# Side-chain changes in a nanobody against a bacterial DNA repair methyltransferase

The nanobody covers a largely nonpolar patch on a bacterial methylated-DNA–protein-cysteine methyltransferase, where a loop near the N-terminus lies beside two helices. All structures and binding outcomes described here are computed, and none is measured.

Target sequence: MPDYCLMPDTPAGPLLLQASSQALESVRFLRTFPLSEGESITQATHHPVLHQASEELLAYFAGKLTHFTTPLEPGGTAFQRQVWEALRQIPWGETRTYGEIAHQIGNPAASRAVGLANNRNRLPFFIPCHRVIGASGKLVGYAGGLDVKQALLSLEGIRIAL

Starting nanobody sequence: EVQLVESGGGLVQPGGSLRLSCAASDYPIIFYVMGWYRQAPGKGREFVAAIRSYGSADYADSVKGRFTISRDNSKNTVYLQMNSLRAEDTAVYYCAARPYGEKEFGYWGQGTQVTVSS

Structure prediction before any mutation:
Amino acid sequence: MPDYCLMPDTPAGPLLLQASSQALESVRFLRTFPLSEGESITQATHHPVLHQASEELLAYFAGKLTHFTTPLEPGGTAFQRQVWEALRQIPWGETRTYGEIAHQIGNPAASRAVGLANNRNRLPFFIPCHRVIGASGKLVGYAGGLDVKQALLSLEGIRIAL
Amino acid sequence: EVQLVESGGGLVQPGGSLRLSCAASDYPIIFYVMGWYRQAPGKGREFVAAIRSYGSADYADSVKGRFTISRDNSKNTVYLQMNSLRAEDTAVYYCAARPYGEKEFGYWGQGTQVTVSS
């Protein structure tokens, strides 16, 4: 049974974190994906993974952390995990195109599928899907909103023309 | 470290309006709760208004209905629209920033003088 942590007040709006006893499994943007009617969340009372994740997120937003160490377990299909693992390798302050990720995973024809997998990332921030941009250098999609994606890139010292 | 510079202060008659601006640099304000405080001569600094990245705002009771805080994250700027000004609104107004997760505002501008007199 998963444990939850609500972060009600972040730069990206309210965030819902979900973890097993061993790893963070998801981060949900409640501004864009609110709780459904009848959906209730029991806040974990003590959870080392959720505590670490929330502390690391606050430090990241404050510009005091460039590398996450929270253990992650996003699940997903084999292809999704392959893409997400390539995303995890993008250093703070760098970007990649969807085509570059497709080449990295050994499937250079798969740029569109990479884009879909990037959009379905279950662990935003921790798996840095915001660091993937279109070939033209333009921002393309983000589950938390393009304003948040632009702000995250700016926090990391990356300038993107609008 | 975010840097904050206020502008738009001045002399205005009772019942008048003024719009303060706070230009921020060196860090995106989306990562802060932004606020305005004021300090009248001989008094302590008092809370006026605060605004979160997505438009949720809090106001001191003395300014509710008269003042409106707003933000433009793309211009890295915060505003305070002050209407129906009164003599007791005379103060130096300070822009302030507080990281999420912190209890208190830790970054401050130099202040801008607002004087309400006939």

Residues are numbered sequentially along each chain, without an antibody numbering scheme. In the starting model, the binder's CDR1 residues Tyr27, Ile30 and Phe31 face the target's helices, with Phe31 also reaching target Pro11. Arg52 and Tyr54 in CDR2 and Tyr100 in CDR3 meet the target loop running from Asp9 to Gly13. Each variant changes the binder and is compared with the current lead, initially this starting design.

## 1. Tyr100 to Asn

Changing Tyr100 to Asn in CDR3 is strongly disfavored by the calculation. The tyrosine lies against target Asp9, Thr10 and Pro11, whereas the variant cannot be placed reliably on the target. A short, polar amide probably cannot replace the broad ring surface covering this loop.

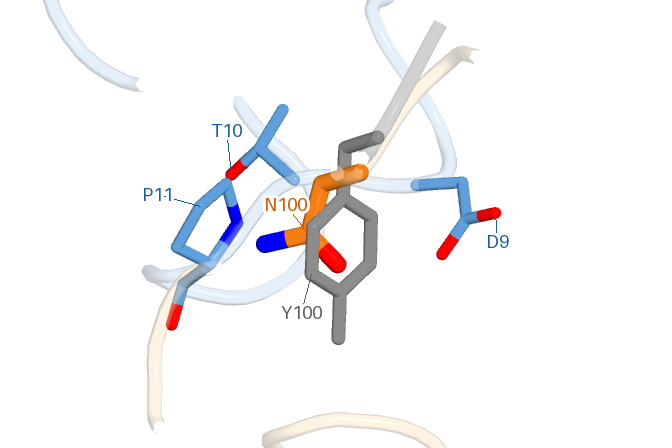
Tyr100 to Asn, laid onto the earlier design's pose, with the old side chain in gray, the new one in orange and target Asp9, Thr10 and Pro11 in blue. Dashes in these pictures mark polar contacts in a single prediction; the discussion ignores those that don't recur across predictions.

## 2. Ser53 to Phe

With Ser53 changed to Phe in CDR2, predicted affinity falls. The serine only grazes target Pro11, while the phenylalanine contacts Asp9, Thr10 and Pro11. Binder Tyr100 gains contact with target Leu58, but binder Tyr27 loses its hydrogen bond to the backbone of target Phe61. A second ring on the loop already covered by Tyr100 may shift the binder enough to outweigh the added contact.

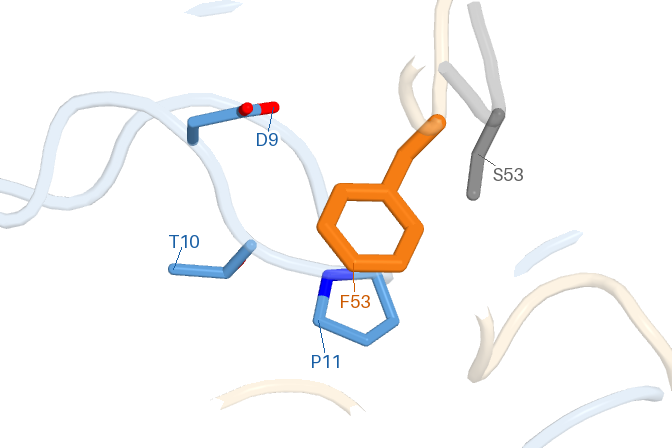
Ser53 to Phe beside target Asp9, Thr10 and Pro11.

## 3. Arg52 to Asn

Changing Arg52 to Asn in CDR2 leaves predicted affinity about the same. A hydrogen bond to target Asp9 replaces the salt bridge, and binder Tyr54 loses contact with target Ala12. A neutral polar partner appears to serve Asp9 about as well as a charged one. The current lead keeps Arg52.

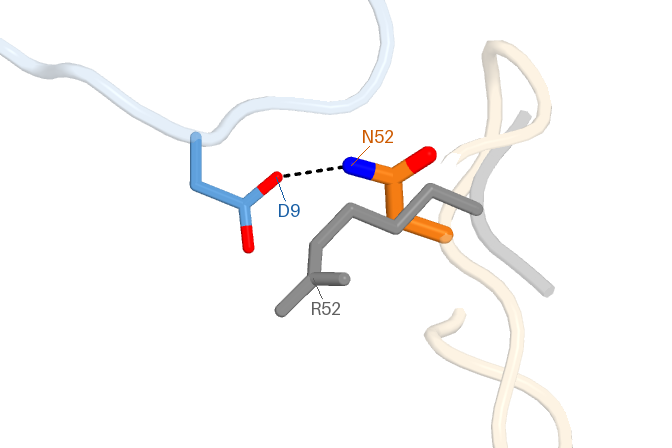
Arg52 to Asn beside target Asp9.

## 4. Tyr27 to Met

The change of Tyr27 to Met in CDR1 is computed to be favorable. The tyrosine hydrogen-bonds to the backbone of target Phe61 and Gly63 and rests against Gly63 and Leu155. Methionine keeps only the Leu155 contact, and binder Pro28 now reaches Leu155 too. The flexible, nonpolar side chain may let CDR1 settle more closely around this leucine, offsetting the lost hydrogen bonding. This variant becomes the current lead.

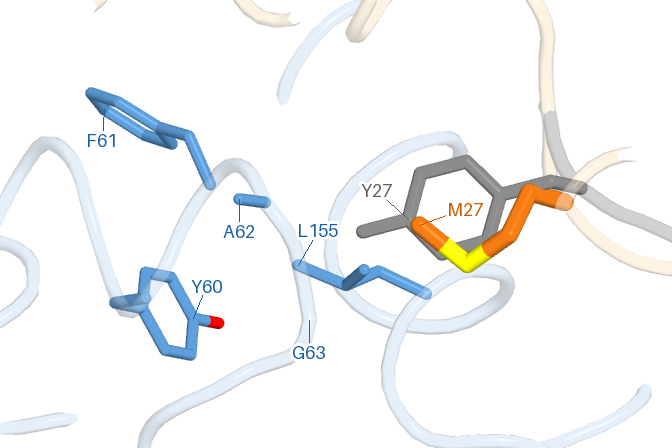
Tyr27 to Met with target Tyr60, Phe61, Ala62, Gly63 and Leu155.

## 5. Tyr100 to Phe

When Tyr100 is changed to Phe, predicted affinity falls sharply. Only a hydroxyl is removed, yet the model no longer settles on a dependable binding arrangement. The tyrosine's contacts with target Asp9, Thr10 and Pro11 include no identified hydrogen bond, so they do not explain a loss this large.

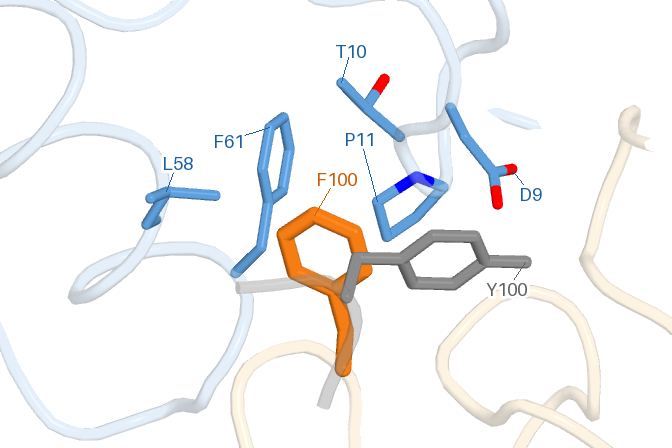
Tyr100 to Phe with target Asp9, Thr10, Pro11, Leu58 and Phe61.

## 6. Tyr100 to Met

Changing Tyr100 to Met is computed to be highly unfavorable. Methionine retains contact with target Pro11 but gives up Asp9 and Thr10, and binder Pro28 loses touch with target Leu155. The narrow side chain seems to cover too little of the loop, despite being hydrophobic.

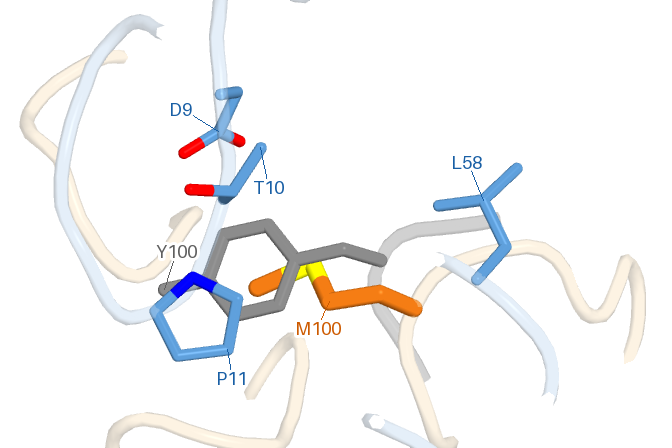
Tyr100 to Met with target Asp9, Thr10, Pro11 and Leu58.

## 7. Pro28 to Thr and Tyr100 to Ile

Together, Pro28 to Thr in CDR1 and Tyr100 to Ile are strongly disfavored by the calculation. In the current lead, Pro28 touches target Ser154 and Leu155 while Tyr100 covers the Asp9 loop. The variant's position on the target is uncertain. Losing either the rigid proline or the flat aromatic ring could be responsible, and the effects cannot be separated.

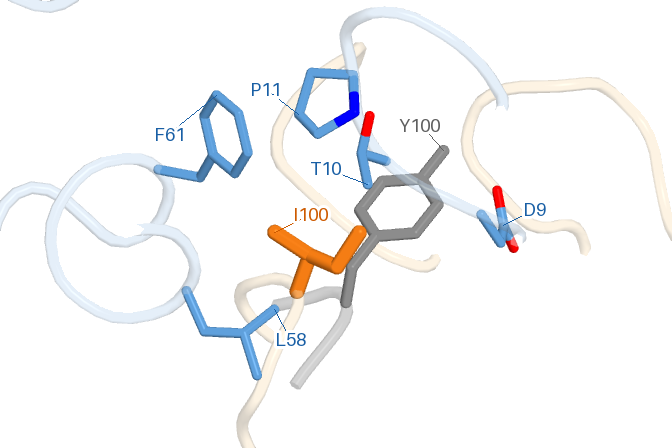
Tyr100 to Ile with target Asp9, Thr10, Pro11, Leu58 and Phe61.

## 8. Tyr100 to Gln and Gly101 to Asn

Changing Tyr100 to Gln along with Gly101 to Asn makes predicted affinity fall steeply. The pair removes the ring from the Asp9 loop and adds a polar side chain where glycine just brushes target Leu58. No reliable complex emerges, and either CDR3 change could account for that.

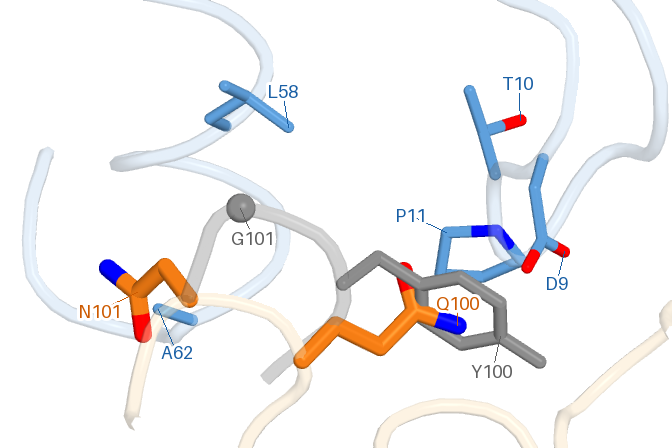
Tyr100 to Gln and Gly101 to Asn with target Asp9, Thr10, Pro11, Leu58 and Ala62.

## 9. Pro99 to Thr and Tyr100 to Phe

The combination of Pro99 to Thr and Tyr100 to Phe in CDR3 is favored by the calculation. Threonine sits against target Ala62, which proline hardly reaches, and phenylalanine keeps the contacts with Asp9, Thr10 and Pro11. Binder Pro28 loses contact with target Ser154 and Leu155.

This variant differs from variant 5 only at position 99, so Thr99 is what makes Phe100 acceptable. Removing proline's backbone constraint may help CDR3 seat the ring. Thr99 is untested alongside tyrosine, so whether Phe100 itself helps is unknown. Both changes enter the current lead.

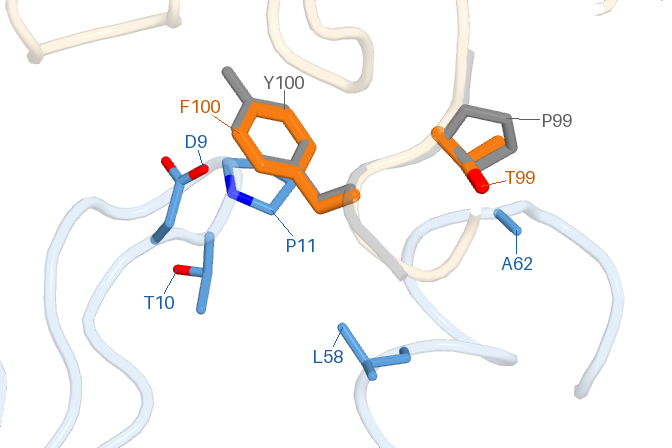
Pro99 to Thr and Tyr100 to Phe with target Asp9, Thr10, Pro11, Leu58 and Ala62.

## 10. Phe31 to Tyr and Ser53 to Asp

Pairing Phe31 to Tyr in CDR1 with Ser53 to Asp in CDR2 is computed to be very unfavorable. Phe31 occupies a nonpolar hollow formed by target Pro11, Phe61, Ala151, Leu152 and Leu155, and Ser53 lies at the edge of Pro11. The variant cannot be docked with confidence. The cause could be a hydroxyl buried in that hollow, a negative charge near target Asp9, or both.

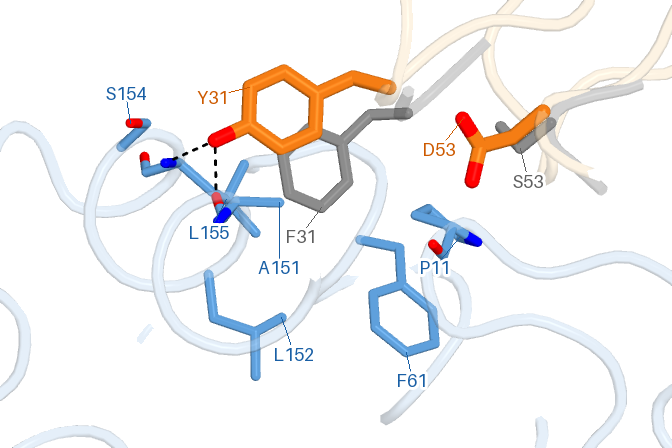
Phe31 to Tyr and Ser53 to Asp with target Pro11, Phe61, Ala151, Leu152, Ser154 and Leu155.

## 11. Gly101 to Tyr

With Gly101 changed to Tyr, predicted affinity falls by a wide margin. Glycine makes only marginal contact with target Leu58, and the variant has no well-defined placement. There may be no room for a ring here, or CDR3 may need a backbone shape that glycine adopts most easily.

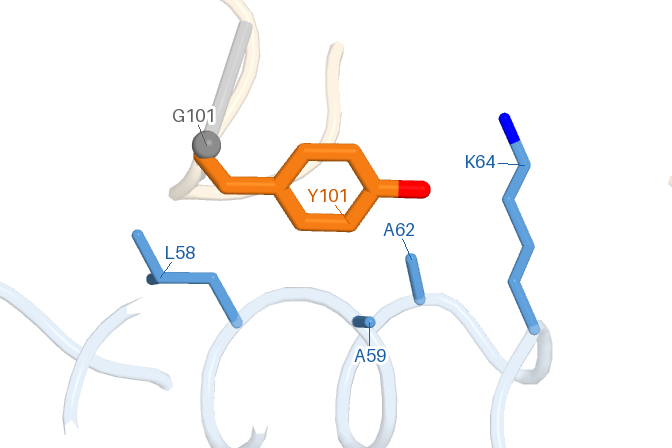
Gly101 to Tyr, laid onto the earlier design's pose, with target Leu58, Ala59, Ala62 and Lys64.

## 12. Gly101 to Trp

Changing Gly101 to Trp is heavily disfavored by the calculation. Replacing the glycine near target Leu58 again leaves the modelled complex uncertain. Crowding and lost backbone freedom both remain plausible, since no small replacement is tested alone.

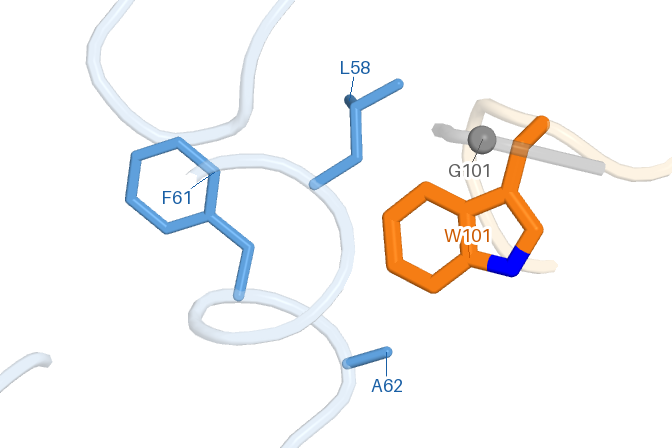
Gly101 to Trp with target Leu58, Phe61 and Ala62.

## 13. Ile30 to Phe

On changing Ile30 to Phe in CDR1, predicted affinity rises. Isoleucine touches only target Ala151, while phenylalanine also reaches Pro11 and Val148. Binder Pro28 regains target Ser154 and Leu155, and binder Tyr54 forms a hydrogen bond to target Arg31. The larger ring probably fills nonpolar space between the loop and the helix. This variant becomes the current lead.

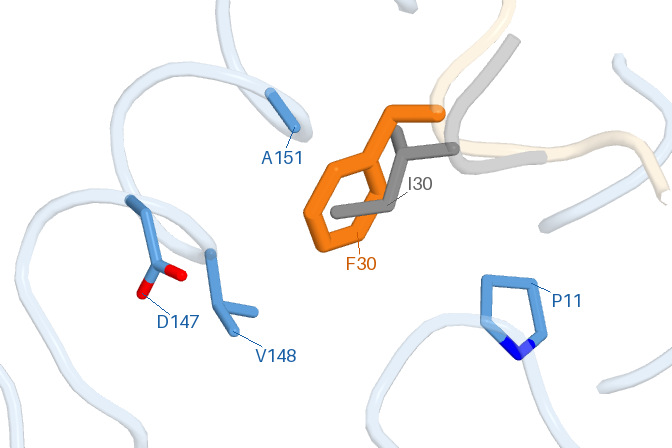
Ile30 to Phe with target Pro11, Asp147, Val148 and Ala151.

## 14. Arg52 to Lys

The change of Arg52 to Lys is computed to be roughly neutral. Lysine preserves the salt bridge to target Asp9 and also lies against that residue. As with asparagine, the position appears to accept different partners for the carboxylate. Arg52 is retained.

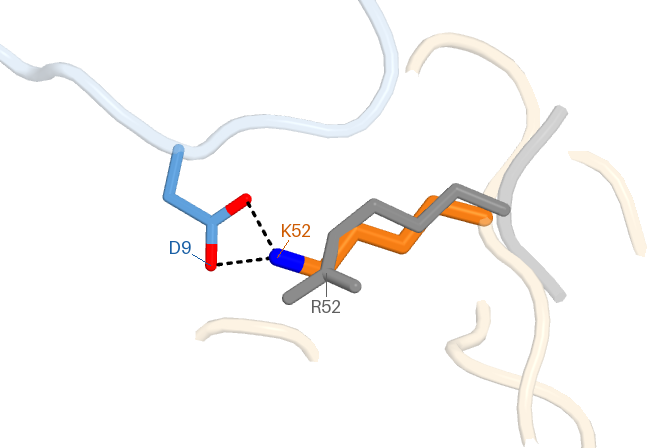
Arg52 to Lys beside target Asp9.

## 15. Phe100 to Leu

Changing Phe100 to Leu is strongly disfavored by the calculation. Without the ring against target Asp9, Thr10 and Pro11, the binder has no dependable modelled position. Even with Thr99 present, a branched aliphatic side chain seems a poor substitute for a flat aromatic face.

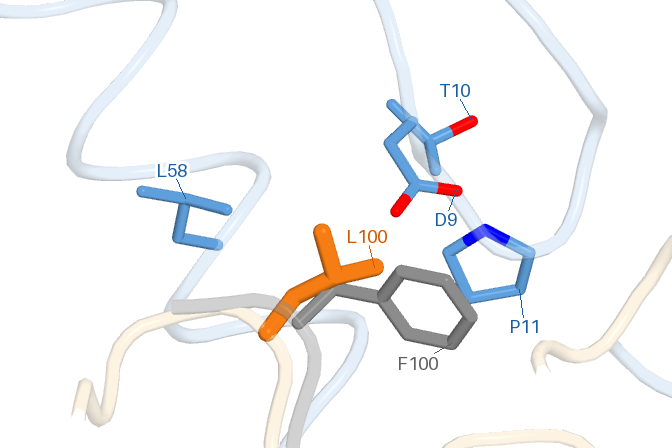
Phe100 to Leu with target Asp9, Thr10, Pro11 and Leu58.

## What the predictions favor

The best design overall is variant 13, which carries Tyr27 to Met, Ile30 to Phe, Pro99 to Thr and Tyr100 to Phe. Its predicted affinity is far above that of the starting design, and its interface is modelled with confidence.

Final nanobody sequence: EVQLVESGGGLVQPGGSLRLSCAASDMPIFFYVMGWYRQAPGKGREFVAAIRSYGSADYADSVKGRFTISRDNSKNTVYLQMNSLRAEDTAVYYCAARTFGEKEFGYWGQGTQVTVSS

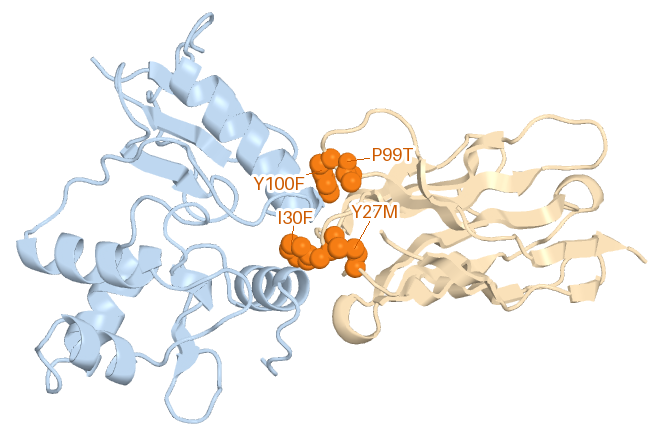
The final complex, with the target in pale blue, the binder in pale orange and the side chains that differ from the start as orange spheres.

The predictions favor nonpolar coverage of target Pro11 and the neighboring helices. In CDR1, Met27 and Pro28 meet target Leu155, Phe30 spans Pro11, Val148 and Ala151, and Phe31 fills the central hollow, although its importance is never tested alone. In CDR3, position 100 calls for an aromatic ring against target Asp9 to Pro11: tyrosine when position 99 is proline, or phenylalanine when Thr99 rests on target Ala62. In CDR2, Tyr54 hydrogen-bonds to target Arg31, and arginine, lysine or asparagine at position 52 can partner target Asp9.

The calculations argue against nonaromatic residues at position 100, Phe100 next to Pro99, large rings in place of Gly101, phenylalanine at position 53, and the combination of Tyr31 with Asp53.